The binder covers a largely helical stretch in the C-terminal half of VapB17, a putative antitoxin from Mycobacterium tuberculosis. This surface runs from a cluster of arginines, past hydrophobic side chains and a short loop, to a tryptophan near the end of the chain.

Target sequence: MTVKRTTIELDEDLVRAAQAVTGETLRATVERALQQLVAAAAEQAAARRRRIVDHLAHAGTHVDADVLLSEQAWR

Starting design, a 94-residue minibinder: SEKEALRQAFITVKENPQLIESVLKEVEAMFQQLVKDRKKFMEFLDHFDILVEKIEYKPEDAQNFKEAIKELKEAKYDPVEGAMDLIKAFMAAL

Modelled complex:
């Protein structure tokens, strides 16, 4: 585990409200918020990929390969 | 350019199907660099919309490809896996 020391300024009222929600130290509250941010981003990416795969699974496999490989199609 | 590299990748797989895994690895490496520049990635995806229209897919198939491309354009996080899914779908048509 790698610890990064950093100094930041936080809104006092926001910190108080966040700690009231978590019932934890400032450090623990901030770490939990960062973990939730990362987890939400990961879930969003996974959901999007599932939609992409679903769309492609409904796409046919018929394509004119000569057109796909032509220089004209890529202009 | 990335477009010509991808076109050559499709040609290589069509002519040498046994090379598909090495070609996909090279294409993935290209996307890993391309997604670092959002403007270039978006321009590249815009080209796929044009490509789908030129290939004359059935309307239903063209729509599904366009929906997948739209999802990639709206991605705010690393879309490389989704982009590779798109490439594999095109390669399956070869």
């Amino acid at each position: 585990m790698t610890v990064k020391r950093t100094t930041i300024e936080l809104d006092e009222d926001l910190v108080r409200a966040a700690q009231a929600v978590t019932g934890e130290t400032l450090r623990a509250t901030v770490e939990r918020a960062l973990q939730q941010l990362v987890a939400a981003a990961a879930e969003q990416a996974a959901a999007r990929r599932r939609r992409i795969v679903d769309h492609l699974a409904h796409a046919g496999t018929h394509v004119d390969a000569d057109v796909l490989l032509s220089e004209q199609a890529w202009r | 350019s990335e477009k010509e590299a991808l076109r050559q990748a499709f040609i290589t797989v069509k002519e040498n199907p046994q090379l598909i895994e090495s070609v996909l690895k090279e294409v993935e490496a290209m996307f890993q660099q391309l997604v670092k520049d959002r403007k270039k990635f978006m321009e590249f995806l815009d080209h796929f919309d044009i490509l789908v229209e030129k290939i004359e897919y059935k309307p239903e198939d063209a729509q599904n490809f366009k929906e997948a491309i739209k999802e990639l354009k709206e991605a705010k996080y690393d879309p490389v896996e989704g982009a590779m899914d798109l490439i594999k779908a095109f390669m399956a048509a070869l």

Nothing here is measured: structures and binding outcomes alike are computed predictions.

At the start, binder helices 1 and 3 meet the target's tail around L68, L69 and W74. Helices 4 and 5 cover target I52 and L56 and pair acidic side chains with target R48, R49 and R51. Each round mutates the best design so far, called the incumbent.

Round 1 makes A89H, which is predicted to bind better than the starting design. In helix 5, alanine touches only target L56. Histidine keeps that contact and adds a hydrogen bond to the backbone of target G60, while binder I55 and L94 lose touch with target L68. Loops often leave backbone groups free to pair, so reaching one plausibly explains the gain. A89H is carried forward.

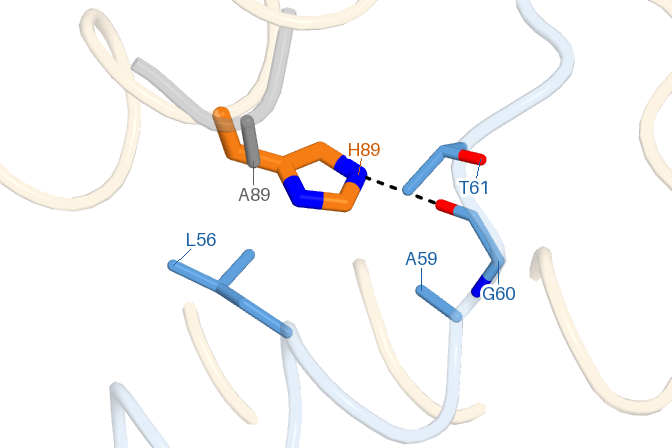
A89H beside target L56, A59, G60 and T61, with the old side chain gray, the new one orange and target residues blue. The close-ups each come from a single predicted structure, whose polar contacts are dashed; the description keeps to bonds found in a majority of the models.

With L51Y/E71W/L86I in place in round 2, the target is predicted to be engaged less well than by the incumbent. Y51 in helix 3 gains a hydrogen bond to the backbone of target L68, and I86 in helix 5 settles against target L56. In helix 4, however, W71 gives up the glutamate's salt bridges to target R48 and R51, and binder H89 loses its bond to target G60. Lost charge pairing is a likely cause, though no mutation is tested alone. All three are dropped.

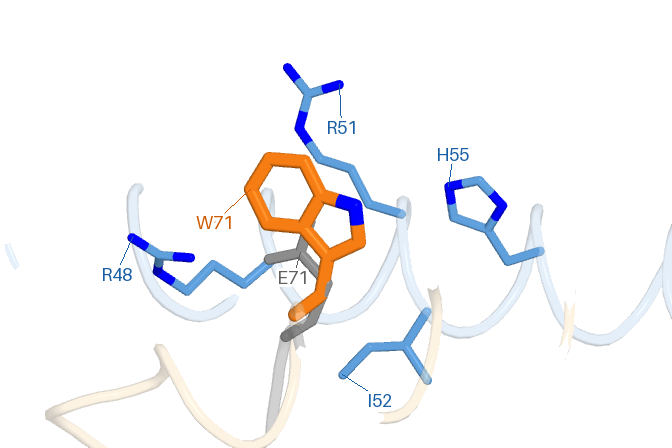
E71W with target R48, R51, I52 and H55.

Following H89Y in round 3, predicted affinity holds at the incumbent's level. Tyrosine preserves the contact with target L56 and the hydrogen bond to target G60, and also reaches target V63. Either polar ring seems able to span the gap to the loop. H89 stays.

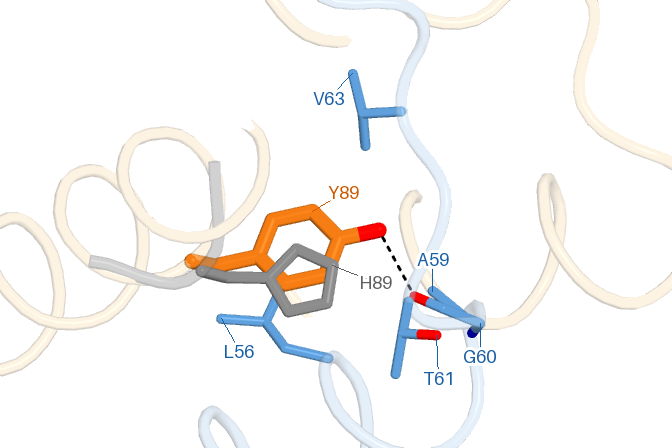
H89Y with target L56, G60 and V63.

Round 4 puts Y57K/E67N/Y77E into the design, which is expected to make it a better binder than the incumbent. Loop residue 77 trades contact with target A41 for target A45 and a salt bridge to target R48, which binder E74 relinquishes. K57, in another loop, leaves target V63 and only grazes target D64, while N67 in helix 4 still meets target H55. Binder K54 and I55 gain hydrogen bonds to the target backbone. These bonds or the relocated salt bridge may help, but the credit belongs to the set, which is carried forward whole.

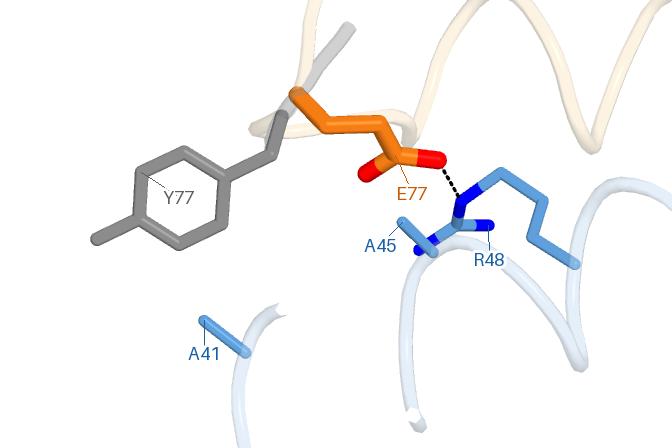
Y77E with target A41, A45 and R48.

As a result of K54Y in round 5, modelled affinity is neither gained nor lost. The helix 3 lysine lies against target A73 and bonds to its backbone, whereas tyrosine merely brushes target V67. New hydrogen bonds from binder H47 to target A73 and from binder D61 to target G60 may compensate. K54 is retained.

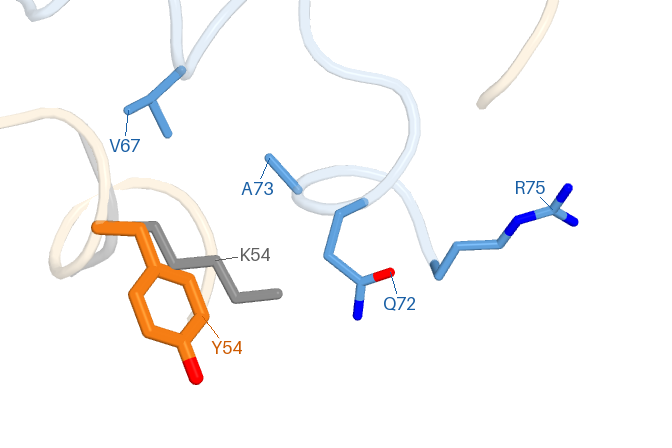
K54Y with target V67, Q72, A73 and R75.

Round 6 tries H47L/I55N/E77W, and predicted binding moves in neither direction. In helix 3, L47 gains contact with target W74, while N55 hydrogen-bonds to the backbone of target D64 but lacks isoleucine's hydrophobic contacts with target V67 and L68. W77 rests against target A41 and A45, without the salt bridge to target R48. Gains and losses may cancel, and the incumbent stands.

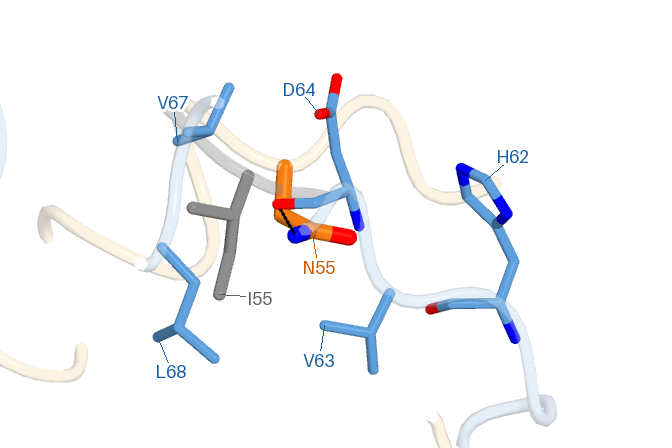
I55N with target V63, D64, V67 and L68.

Relative to the incumbent, K3R/E81P/F90L in round 7 is predicted to bind slightly better. Where lysine in helix 1 hardly reaches the target, R3 lies against target W74 and hydrogen-bonds to its backbone. In helix 5, P81 still touches target R49 but cannot form the salt bridge, and L90 keeps phenylalanine's contacts with target V63 and L68. Arginine's longer reach is a plausible but unisolated source of the small gain. All three mutations are kept.

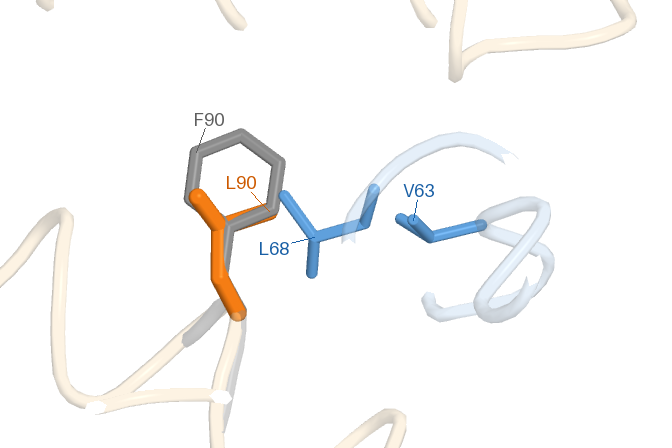
F90L with target V63 and L68.

With F48L in round 8, the binder is expected to engage the target about as well as the incumbent does. The smaller side chain in helix 3 loses contact with target W74, while binder K57 gains a salt bridge to target D64. Other binder residues surround that tryptophan, which may make the phenyl ring dispensable. The mutation is not adopted.

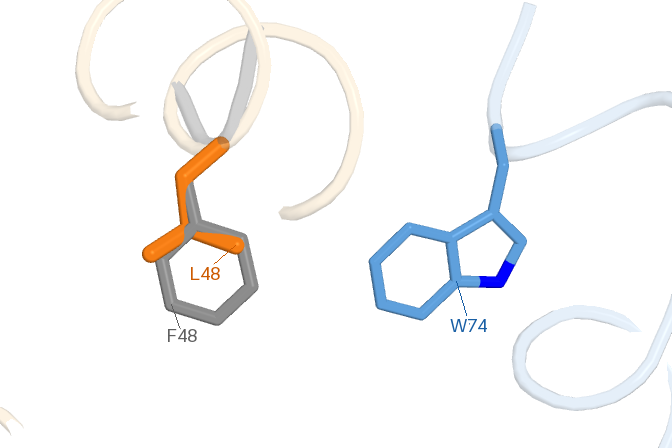
F48L with target W74.

After D61F in round 9, computed affinity is maintained. This helix 4 position keeps its contact with target A59, and the ring extends to target H62. Elsewhere, binder R3 and H47 gain bonds to the target backbone, while binder K54 loses one and binder L86 and L90 lose hydrophobic contacts. The exchange appears even, and D61 remains.

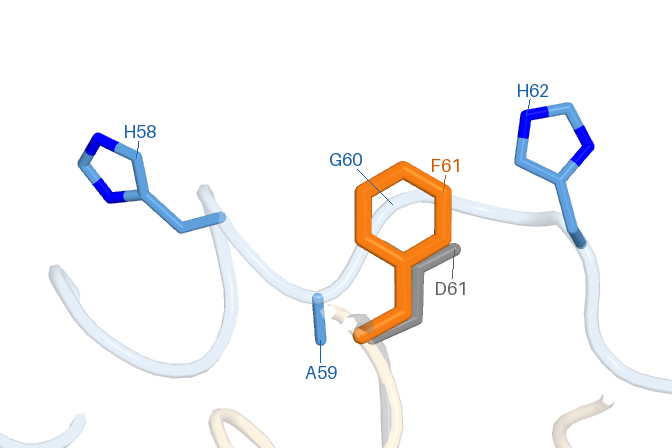
D61F with target H58, A59, G60 and H62.

Round 10 introduces N67I, giving a binder predicted to be on par with the incumbent. Isoleucine sits against target H55, as asparagine does and the starting glutamate did. That contact seems to tolerate both polar and hydrophobic side chains. N67 stays.

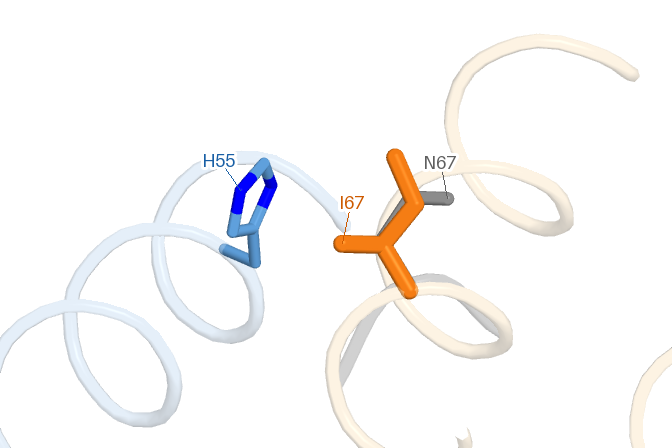
N67I with target H55.

D78N, in round 11, brings no predicted gain or loss of affinity. Neither aspartate nor asparagine at this loop position makes lasting contact with the target, which probably explains why removing the charge matters little. The incumbent is unchanged.

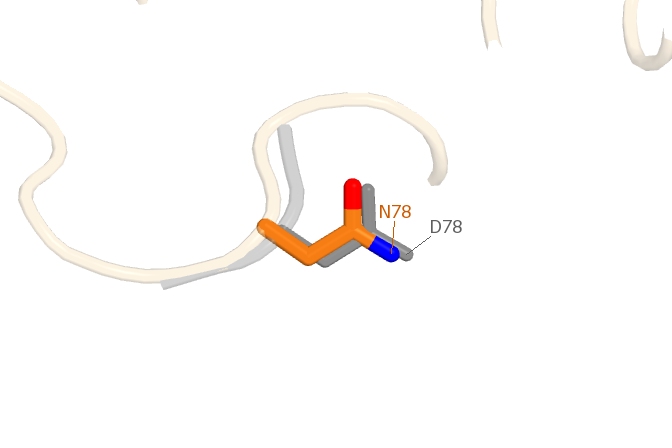
D78N, with no target residue near enough to be drawn.

Round 12 tests E56S, and the predicted direction of binding is upward. The loop glutamate only skims target A59, H62 and V63, and serine has no stable contact, so direct interactions do not explain the result. Elsewhere, binder L51, K57 and F65 gain contacts with target L68, H62 and V63 respectively, while binder L90 loses its own. Removing a negative charge near target D64 may let the loop settle more favorably. E56S is carried forward.

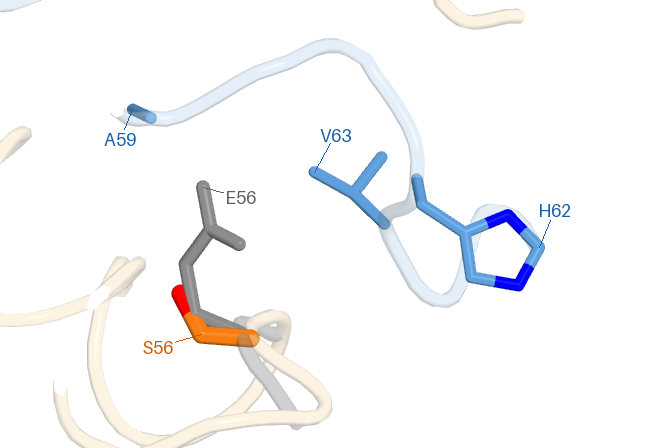
E56S with target A59, H62 and V63.

Compared with the new incumbent, A68I in round 13 is expected to bind about the same. Alanine in helix 4 touches target L56, and isoleucine also reaches target I52 and H55. However, binder K54 and N64 lose hydrogen bonds to the backbone of target Q72 and H58 as other bonds form. The extra bulk seems to rearrange the interface without improving it, so A68 stays.

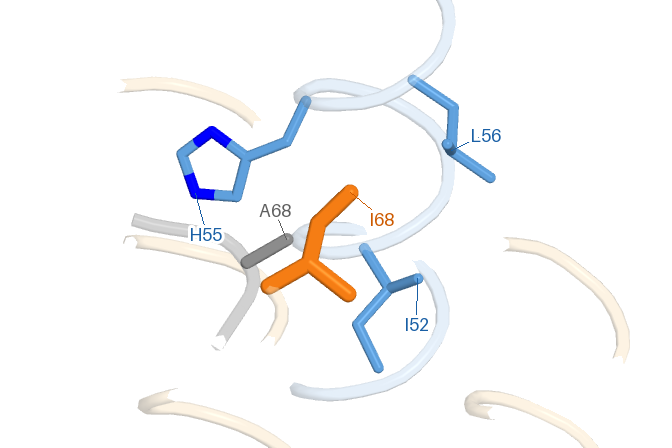
A68I with target I52, H55 and L56.

With K57Y in round 14, the target is modelled as being held as well as by the incumbent. The restored tyrosine keeps lysine's contact with target H62 and adds target V63 and D64. This suggests that lysine is not essential to the gain in round 4, although the neighboring residue has since changed. K57 is retained.

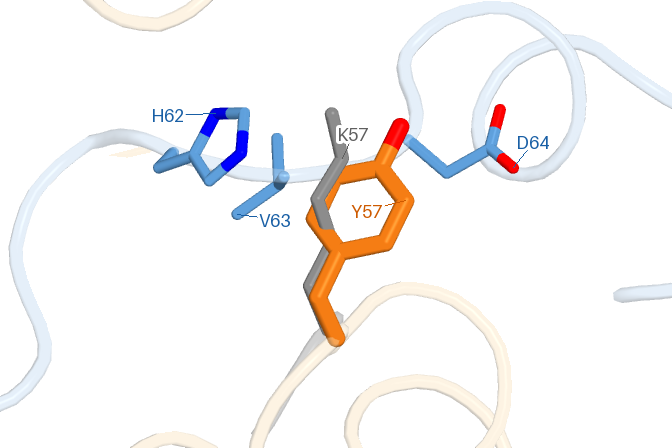
K57Y with target H62, V63 and D64.

Following L72Y in round 15, predicted affinity falls below the incumbent's. Both side chains contact target I52 from helix 4, but with tyrosine, binder N64 loses its bond to the backbone of target H58, and binder L51 and A93 part from target L68 and T61. The larger, more polar ring may fit this hydrophobic spot poorly and shift the surrounding helices. L72 is kept.

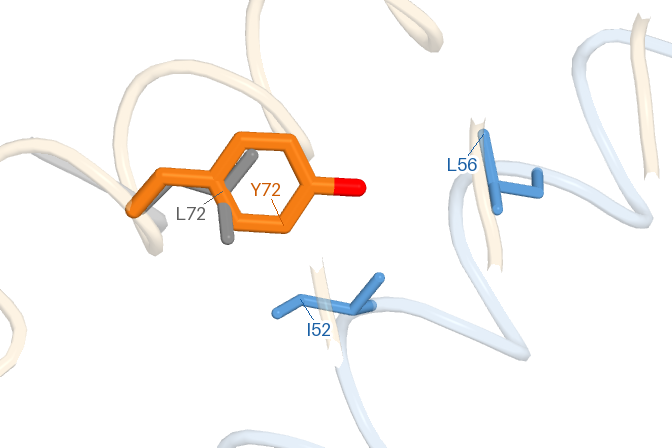
L72Y with target I52 and L56.

Round 16 returns to F48L, now alongside S56, and predicted binding shows no clear shift. Leucine only grazes target W74, which phenylalanine contacts more fully, and binder R7 and K57 lose close contact with target L69 and H62. As in round 8, the ring appears dispensable, but replacing it offers no advantage, so F48 stays.

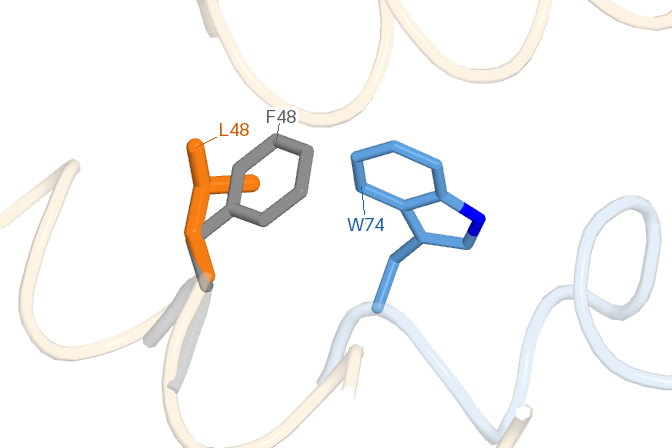
F48L beside target W74.

The best design overall is the incumbent from round 12, carrying K3R/E56S/Y57K/E67N/Y77E/E81P/A89H/F90L. It is predicted to bind far better than the start, with a confidently modelled interface.

Final sequence: SEREALRQAFITVKENPQLIESVLKEVEAMFQQLVKDRKKFMEFLDHFDILVEKISKKPEDAQNFKNAIKELKEAKEDPVPGAMDLIKHLMAAL

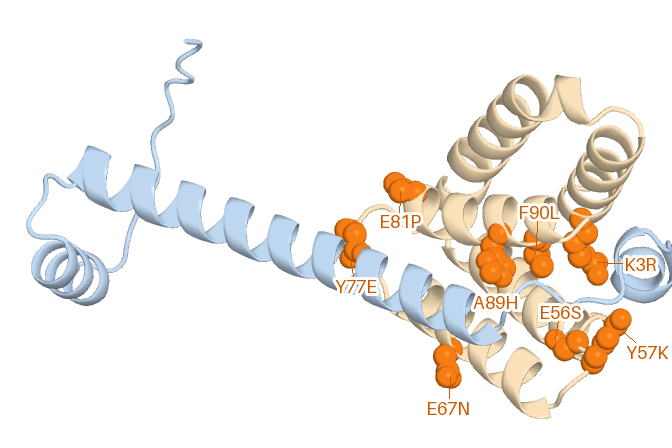
The whole final complex, with the target pale blue, the binder pale orange and side chains that differ from the start as orange spheres.

Against this target, the predictions favor a binder that matches each part of the surface. At the arginine cluster they favor acidic side chains, with binder E71, E77 and D85 pairing with target R48, R49 and R51. Over target I52 and L56, the interface rests on nonpolar residues at binder positions 65, 68, 72 and 86. At the target's loop, the clearest single-mutation evidence favors a hydrogen-bonding ring, histidine or tyrosine, at binder position 89, and a small neutral serine over glutamate at binder position 56. At the tail, binder L6, F10, I11, L51 and I55 give hydrophobic cover to target L68, L69 and W74, while binder R3 and R7 bond to the backbone.

The predictions argue against tyrosine at binder position 72 and, less certainly, against replacing binder E71 with a bulky uncharged residue. The substitutions tried singly at binder positions 48, 54, 57, 61, 67, 68 and 78 change little, so a larger side chain that simply touches more of the target should not be expected to bind better.